# Substitution trials of a nanobody against a Bacillota DUF3006 domain-containing protein

Target sequence: MKGIIDRFEENFAIIELEDKKMINIDKNIIPKKAKEGDVINIEGDIITLNEKERERLKKEIDELTEDMWKE

Starting nanobody (VHH, 119 residues): QVQLQESGGGLVQAGGSLRLSCAASGYSVSFNPEGWYRQAPGKEREFVAAIDWDGSTNYADSVKGRFTISRDNAKNTVYLQMNSLKPEDTAVYYCAAVRAHFSRPKLYWGQGTQVTVSS

Here is the predicted structure of the unmutated complex.
């Protein structure tokens, strides 16, 4: 399944899932290069980055903000 | 739940400076776009400044060279440093944030803080 890293806390990361549920994942099993806003694949205890989906979401943000940030 | 709280507004003489703060809760300012808009009475809300997820910045032409947007990840806060203020800068200033979702990005607004620049 996929999740977006919403934020890092002291011992865990808060993840928004595709169904909008929020879960906590132990920081120690998350790739240490992962940043807030990254998309992760979650397969049991195996957490990997999904750079393709992150780029898709970034493009959607860029499209939304194109008219907002430019006046 | 995402909440944005502006502070730092007030009354200042022309040529003066103010620093606005936008404190975020339920949302991390790290690696997410955030910006400032302003609205004067009887006018449409207009863009002021933005900082992107990678730290790159954009400014409206009317504020370039006078305003600086910055991010403090430790305080989960975005700042707008406003220098060389003019009466034309008088407005309610709103911070805005965009958060990614798998369906569509969502836009969040703060409550606004008043900035009044006297001549």
């Amino acid at each position: 399944m996929k999740g977006i890293i919403d934020r890092f806390e002291e011992n865990f990361a808060i993840i928004e899932l595709e169904d909008k549920k929020m879960i906590n994942i132990d920081k120690n099993i998350i790739p240490k290069k992962a940043k807030e806003g990254d998309v992760i694949n979650i397969e049991g205890d195996i957490i990997t980055l999904n750079e393709k989906e992150r780029e898709r979401l970034k493009k959607e943000i860029d499209e939304l903000t194109e008219d907002m940030w430019k006046e | 739940q995402v909440q944005l709280q502006e502070s730092g507004g007030g009354l200042v003489q022309a040529g003066g400076s103010l620093r606005l703060s936008c404190a975020a809760s339920g949302y991390s300012v790290s690696f997410n776009p955030e910006g400032w808009y302003r609205q004067a009475p009887g006018k449409e809300r207009e863009f002021v400044a933005a900082i992107d997820w990678d730290g790159s910045t954009n400014y409206a032409d009317s504020v370039k060279g006078r305003f600086t947007i910055s991010r403090d990840n430790a305080k989960n806060t975005v700042y707008l440093q406003m220098n060389s203020l003019k009466p034309e800068d008088t407005a309610v200033y709103y911070c805005a944030a965009v958060r990614a979702h798998f369906s569509r990005p969502k836009l969040y607004w703060g409550q606004g803080t008043q900035v009044t620049v006297s001549s």

The site combined the target's strands and adjoining loops, where acidic Asp6, Glu16 and Glu36 accompanied nonpolar Ile4, Leu17 and Val39, with a helical surface presenting Leu57, Lys58, Ile61, Leu64, Met68 and Trp69. The binder's CDR3 spanned both regions, and CDR1, CDR2 and the framework supplied further contacts.

All structures and binding outcomes were computed rather than measured. Numbering is sequential along each chain, and residues belong to the binder unless assigned to the target. Each trial was built on, and compared with, the running best.

## Trial 1. Positions 30 and 99

Adding p.Ser30Gly + p.Arg99Ile was predicted to weaken binding. Ser30 had only grazed target Glu36, whereas Arg99 in CDR3 had formed salt bridges with target Asp6 and Glu16. The variant could not be placed reliably. Losing the positive charge beside these carboxylates was a plausible cause, although the substitutions were not separated.

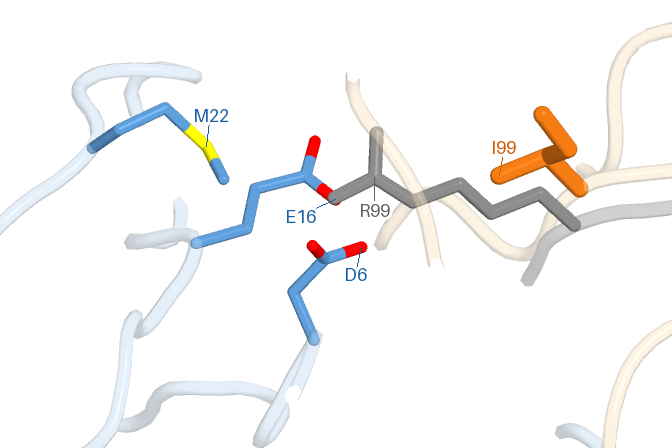
The p.Arg99Ile substitution, with the old side chain gray, the new one orange and target Asp6, Glu16 and Met22 blue. Here and below, any dashes link polar atoms that lie close in one sampled model; the text goes by what most predictions agree on, which may be fewer bonds.

## Trial 2. Positions 26 and 99

Following p.Gly26Asp + p.Arg99Asn, the modelled complex was less stable, and its geometry was uncertain. Asparagine, though polar, lacks the reach and charge that had paired Arg99 with target Asp6 and Glu16. In CDR1, Asp26 also introduced a negative charge where glycine had brushed target Asp6 and Arg7. Either change could have contributed.

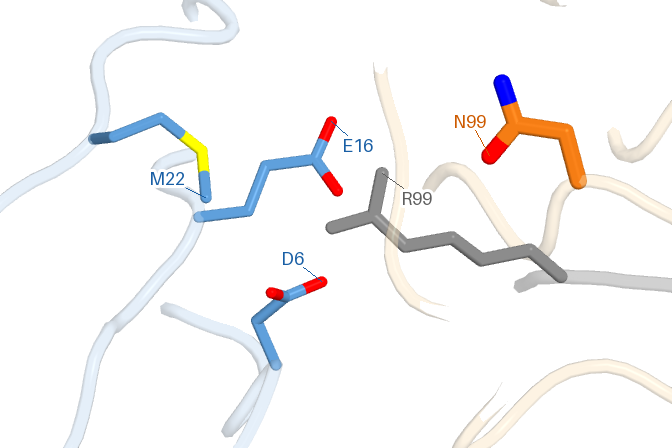
The p.Arg99Asn substitution with target Asp6, Glu16 and Met22.

## Trial 3. Positions 53 and 104

Model output for p.Trp53Tyr + p.Arg104His indicated essentially unaltered binding. In CDR2, Tyr53 preserved the tryptophan's packing against target Lys58 and added a hydrogen bond to it. In CDR3, His104 made only glancing contact with target Glu60, as arginine had. Neither substitution was carried forward.

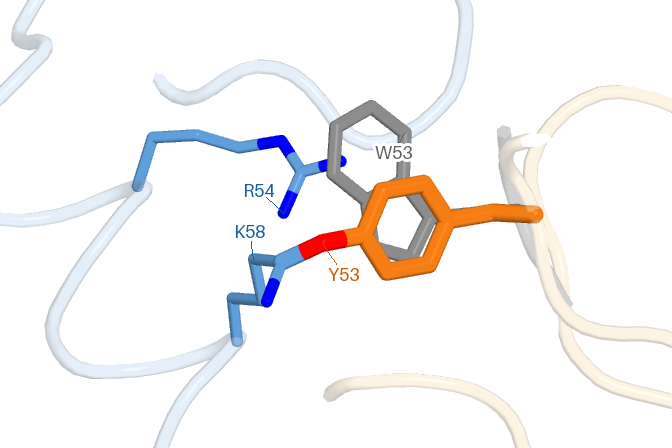
The p.Trp53Tyr substitution with target Arg54 and Lys58.

## Trial 4. Positions 33 and 102

Introducing p.Pro33Asp + p.Phe102Arg was expected to make binding weaker. Pro33 in CDR1 had rested on target Ile61, and Phe102 in CDR3 had occupied a broad patch including target Gly3, Ile4, Leu17 and Val39. No dependable arrangement emerged for the variant. Both substitutions put charged groups at positions with nonpolar partners, where shedding water would probably be costly.

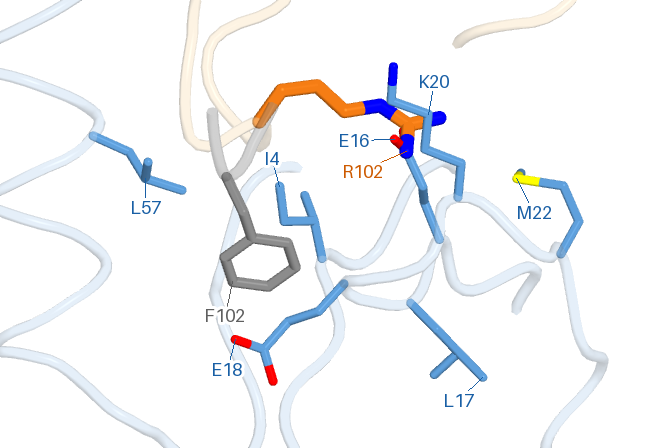
The p.Phe102Arg substitution, superimposed on the earlier design's pose, with target Ile4, Glu16, Leu17, Glu18 and Leu57.

## Trial 5. Positions 31 and 107

After p.Phe31Tyr + p.Leu107Gln, the predicted complex was about equally stable. Tyr31 in CDR1 lay against target Lys35 and Glu36, like the phenylalanine before it. Gln107 in CDR3 kept leucine's contact with target Met68 and also reached target Leu64, while framework Phe47 lost contact with target Glu71. The added polarity appeared tolerable, but the pair was not retained.

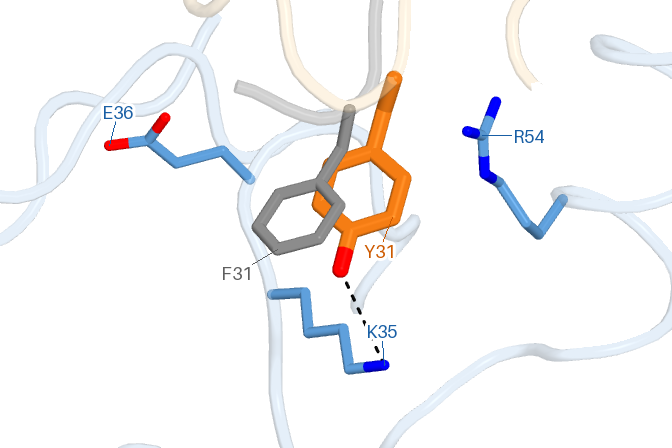
The p.Phe31Tyr substitution with target Lys35, Glu36 and Arg54.

## Trial 6. Position 100

For p.Ala100Tyr, the model indicated impaired binding. The methyl group of Ala100 in CDR3 had sat against target Leu57 and Ile61, and with tyrosine there the binder had no well-defined placement. This single substitution suggested that the helical surface left too little room for an aromatic ring.

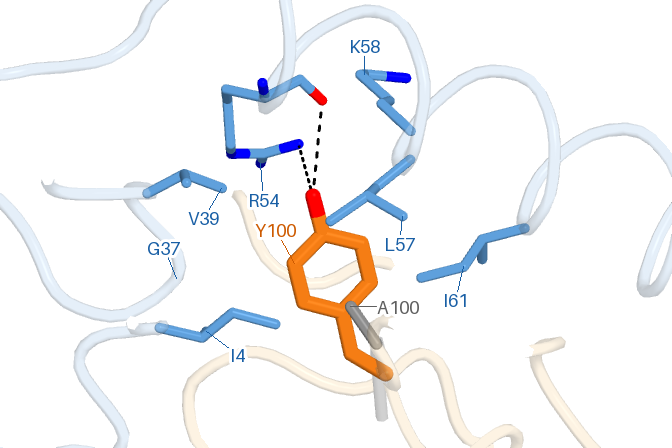
The p.Ala100Tyr substitution with target Ile4, Val39, Leu57, Lys58 and Ile61.

## Trial 7. Positions 31 and 102

Adding p.Phe31Leu + p.Phe102His was predicted to loosen binding. Leu31 removed the ring that had lain against target Lys35 and Glu36, while His102 offered a smaller, more polar ring to the patch around target Ile4, Leu17 and Val39. Poorer packing at either site was conceivable, but the new contacts could not be assigned.

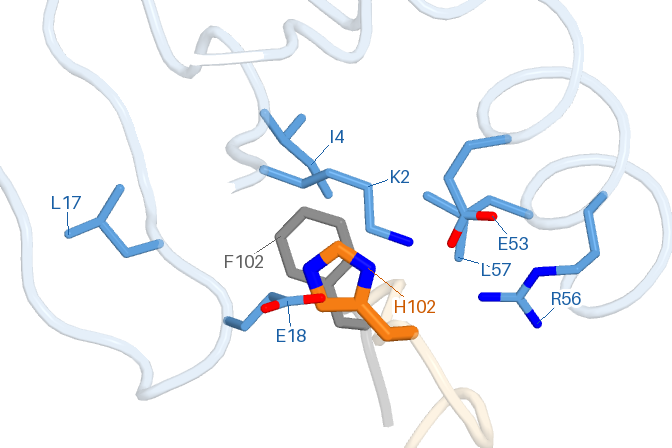
The p.Phe102His substitution with target Lys2, Ile4, Leu17, Glu18 and Glu53.

## Trial 8. Positions 33 and 102

Following p.Pro33Ile + p.Phe102Trp, the computed complex was less stable. Isoleucine removed proline's backbone constraint beside target Ile61, and tryptophan enlarged the ring that had faced target Ile4 and Leu17. Without a trustworthy structure, this trial alone could not distinguish their effects. The starting design remained the running best.

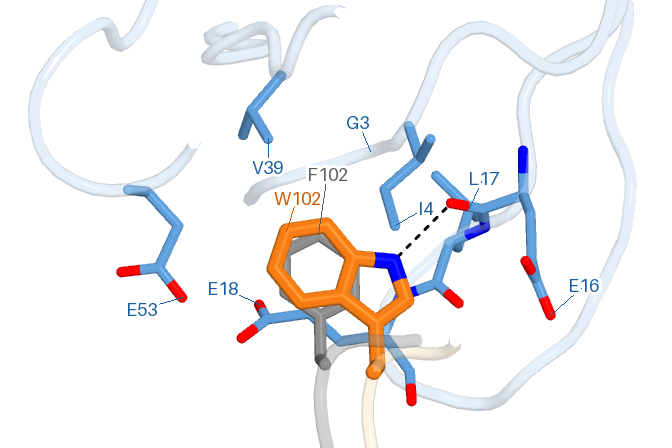
The p.Phe102Trp substitution with target Gly3, Ile4, Glu16, Leu17 and Val39.

## Trial 9. Positions 102 and 107

Model output for p.Phe102Trp + p.Leu107Val showed greatly improved binding, and this variant became the running best. Trp102 retained packing with target Lys2, Gly3, Ile4, Leu17, Glu18 and Val39. It gave up contacts with target Glu53 and Arg56 but hydrogen-bonded to the target backbone at Glu16 and Leu17. Val107, like leucine, touched target Met68. Elsewhere, Asn32 and the Ser28 backbone gained hydrogen bonds to target Glu36, Phe47 reached target Lys70, and Arg99 lost its salt bridge to target Glu16.

Indole combines a broad nonpolar face with a hydrogen-bond donor, which may suit this patch, although neither substitution was tested alone. Because trial 8 also contained Trp102, its decline probably involved Ile33.

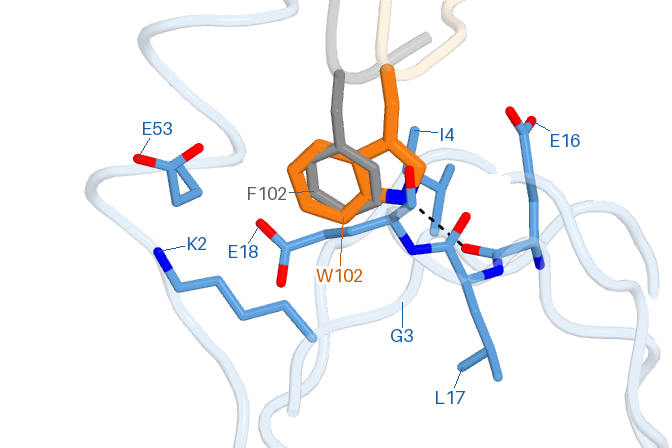
The p.Phe102Trp substitution with target Lys2, Ile4, Glu16, Leu17 and Glu18.

## Trial 10. Positions 35 and 58

Introducing p.Gly35Ile + p.Asn58Met was expected to weaken binding. Gly35 in CDR1 had scarcely reached target Trp69, whereas Ile35 pressed against target Met68, as Trp109 now did. Met58 in CDR2 kept asparagine's contact with target Trp69. However, Pro33, Tyr37 and Phe47 lost packing with target Thr65, Trp69 and Lys70, respectively, suggesting that added bulk had displaced neighboring contacts.

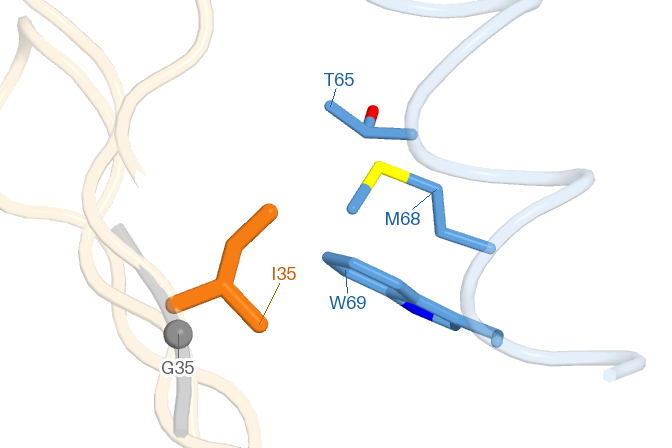
The p.Gly35Ile substitution with target Thr65, Met68 and Trp69.

## Trial 11. Positions 33 and 107

After p.Pro33Thr + p.Val107Ala, the modelled complex was far less stable. Pro33 had contacted target Ile61 and Thr65, and Val107 target Met68, but the variant's orientation was unresolved. A looser CDR1 and a shorter side chain at 107 may both have eroded packing along the helical surface.

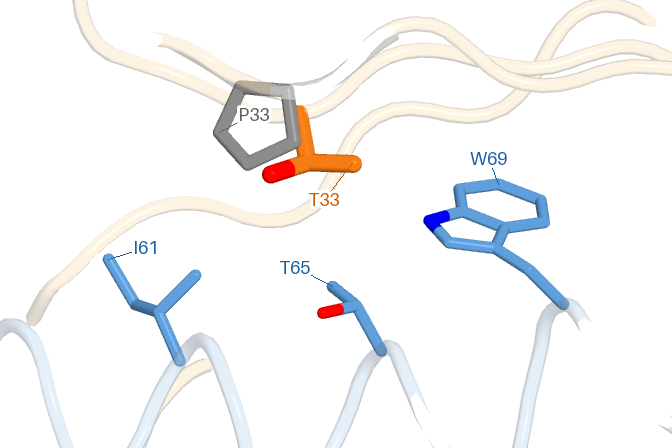
The p.Pro33Thr substitution with target Ile61, Thr65 and Trp69.

## Trial 12. Positions 98 and 101

For p.Val98Phe + p.His101Gly, the model indicated severely impaired binding. Within CDR3, Phe98 kept valine's contacts with target Thr65 and Met68 but exchanged target Ile61 for Leu64. Gly101 lost histidine's hydrogen bond and packing with target Glu16. Although Lys106 gained a salt bridge to that glutamate, Ser28 lost its backbone hydrogen bond to target Glu36, and Phe47 parted from target Lys70 and Glu71. The pair may therefore have shifted the binder's seating.

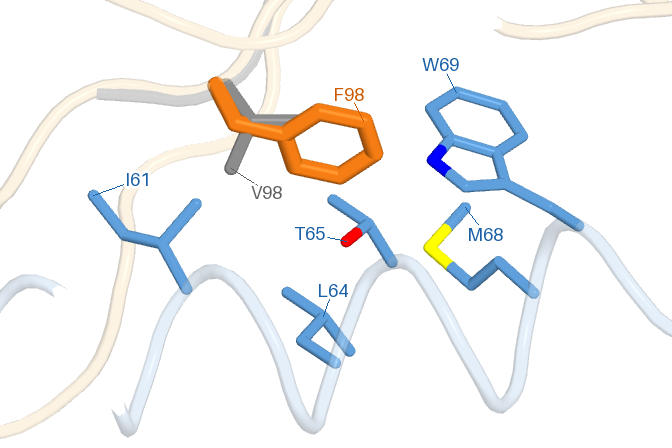
The p.Val98Phe substitution with target Ile61, Leu64, Thr65, Met68 and Trp69.

## Trial 13. Positions 31 and 53

Adding p.Phe31Tyr + p.Trp53Asp was predicted to tighten binding, and both were carried forward. Tyr31 preserved the contacts with target Lys35 and Glu36. Asp53 replaced tryptophan's packing against target Lys58 and Ile61 with a salt bridge to that lysine. Charge pairing was the likelier explanation, given the neutral result with Tyr31 in trial 5, but Asp53 was never tested alone.

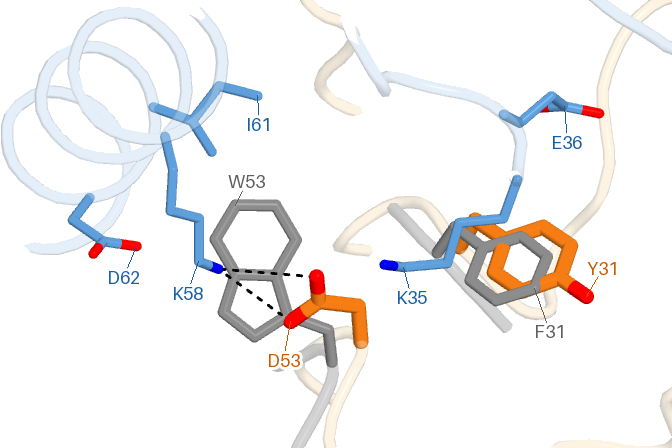
The p.Phe31Tyr + p.Trp53Asp substitutions with target Lys35, Glu36, Lys58, Ile61 and Asp62.

## Trial 14. Position 104

Following p.Arg104Gly, the predicted complex was more stable, and the variant became the running best. Both arginine and glycine only skimmed target Glu60, so the contacts did not explain the gain. Glycine may have eased a CDR3 backbone conformation less accessible to arginine or to the histidine of trial 3.

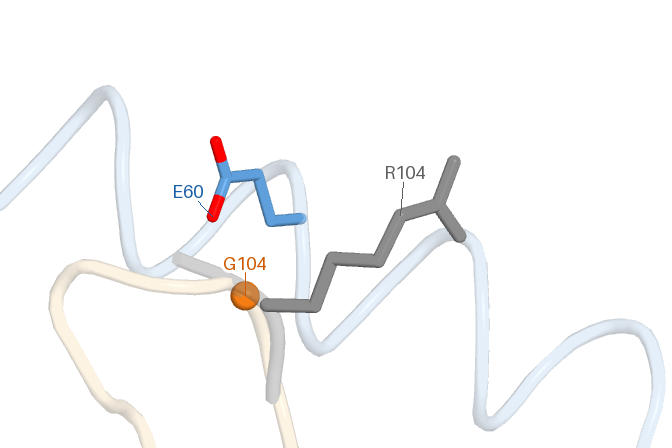
The p.Arg104Gly substitution with target Glu60.

## Trial 15. Positions 99 and 101

Model output for p.Arg99Leu + p.His101Arg showed greatly impaired binding. Arg99 had formed salt bridges with target Asp6 and Glu36 and a hydrogen bond to the target Asp6 backbone, whereas Leu99 merely brushed target Ile61. Arg101 paired with target Asp6 and still lay against target Glu16, but lacked histidine's hydrogen bond to it. Asn32 also lost its hydrogen bond to target Glu36. Moving the positive charge along CDR3 apparently could not reproduce this polar network.

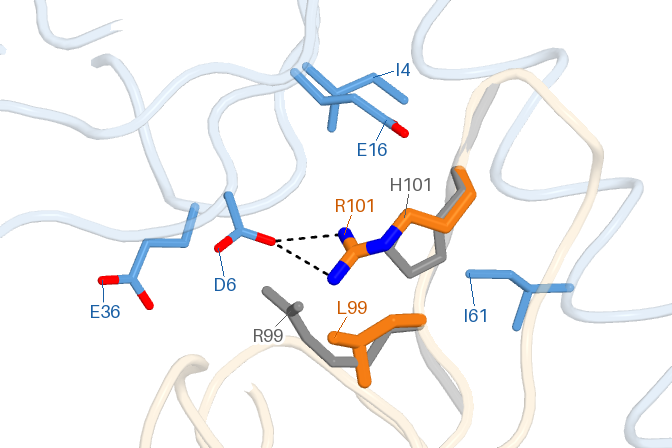
The p.Arg99Leu + p.His101Arg substitutions with target Ile4, Asp6, Glu16, Glu36 and Ile61.

## Trial 16. Positions 26 and 59

Introducing p.Gly26Asn + p.Tyr59Trp was expected to make binding weaker. Asn26 turned a marginal contact with target Arg7 into a hydrogen bond, while Trp59 in CDR2 found no consistent partner where tyrosine had grazed target Glu71. Arg99 regained its salt bridge to target Glu16 but lost its hydrogen bond to the target Asp6 backbone. Target Glu36 gained a hydrogen bond from the Ser28 side chain and lost those from Asn32 and the Ser28 backbone. These mixed changes identified no single cause.

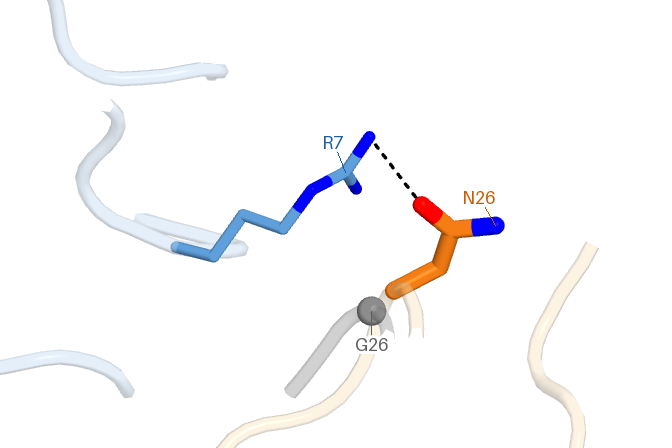
The p.Gly26Asn substitution with target Arg7.

## Final design and target preferences

The overall best design came from trial 14. It carried p.Phe31Tyr + p.Trp53Asp + p.Phe102Trp + p.Arg104Gly + p.Leu107Val and was predicted to bind far better than the start, through a confidently modelled interface.

Final sequence: QVQLQESGGGLVQAGGSLRLSCAASGYSVSYNPEGWYRQAPGKEREFVAAIDDDGSTNYADSVKGRFTISRDNAKNTVYLQMNSLKPEDTAVYYCAAVRAHWSGPKVYWGQGTQVTVSS

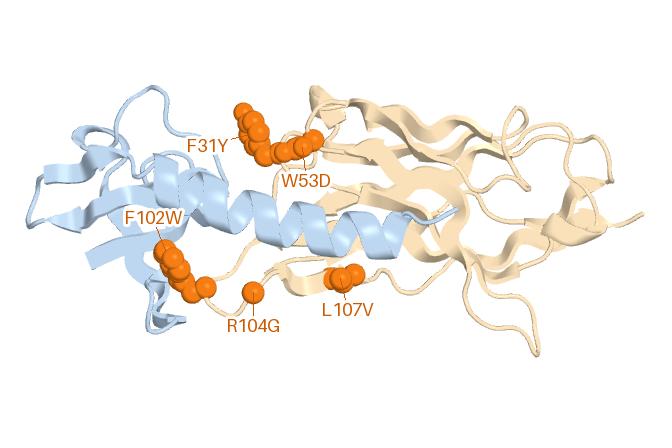
The final complex, with the target pale blue, the binder pale orange and side chains differing from the start as orange spheres.

On the target's strands and loops, the predictions favored a large aromatic side chain at binder position 102, with tryptophan covering target Ile4, Leu17 and Val39 and hydrogen-bonding to the target Glu16 backbone. Beside it, they favored Arg99 against target Asp6 and Glu36, and His101 against target Glu16. In CDR1, Ser28 and Asn32 hydrogen-bonded to target Glu36, and either phenylalanine or tyrosine appeared suitable at 31.

Along the helical surface, the favored design used compact nonpolar residues (Pro33, Val98, Ala100, Pro105 and Val107), with framework aromatics Tyr37 and Phe47 around target Trp69. It also placed an acidic residue at 53 opposite target Lys58, and glycine at 104.

The predictions disfavored tyrosine at 100 directly. With less certainty, because the substitutions came in pairs, they argued against replacing Gly26, Pro33, Arg99 or His101, adding bulk at 35 or 98, shortening 107 to alanine, or placing arginine or histidine at 102.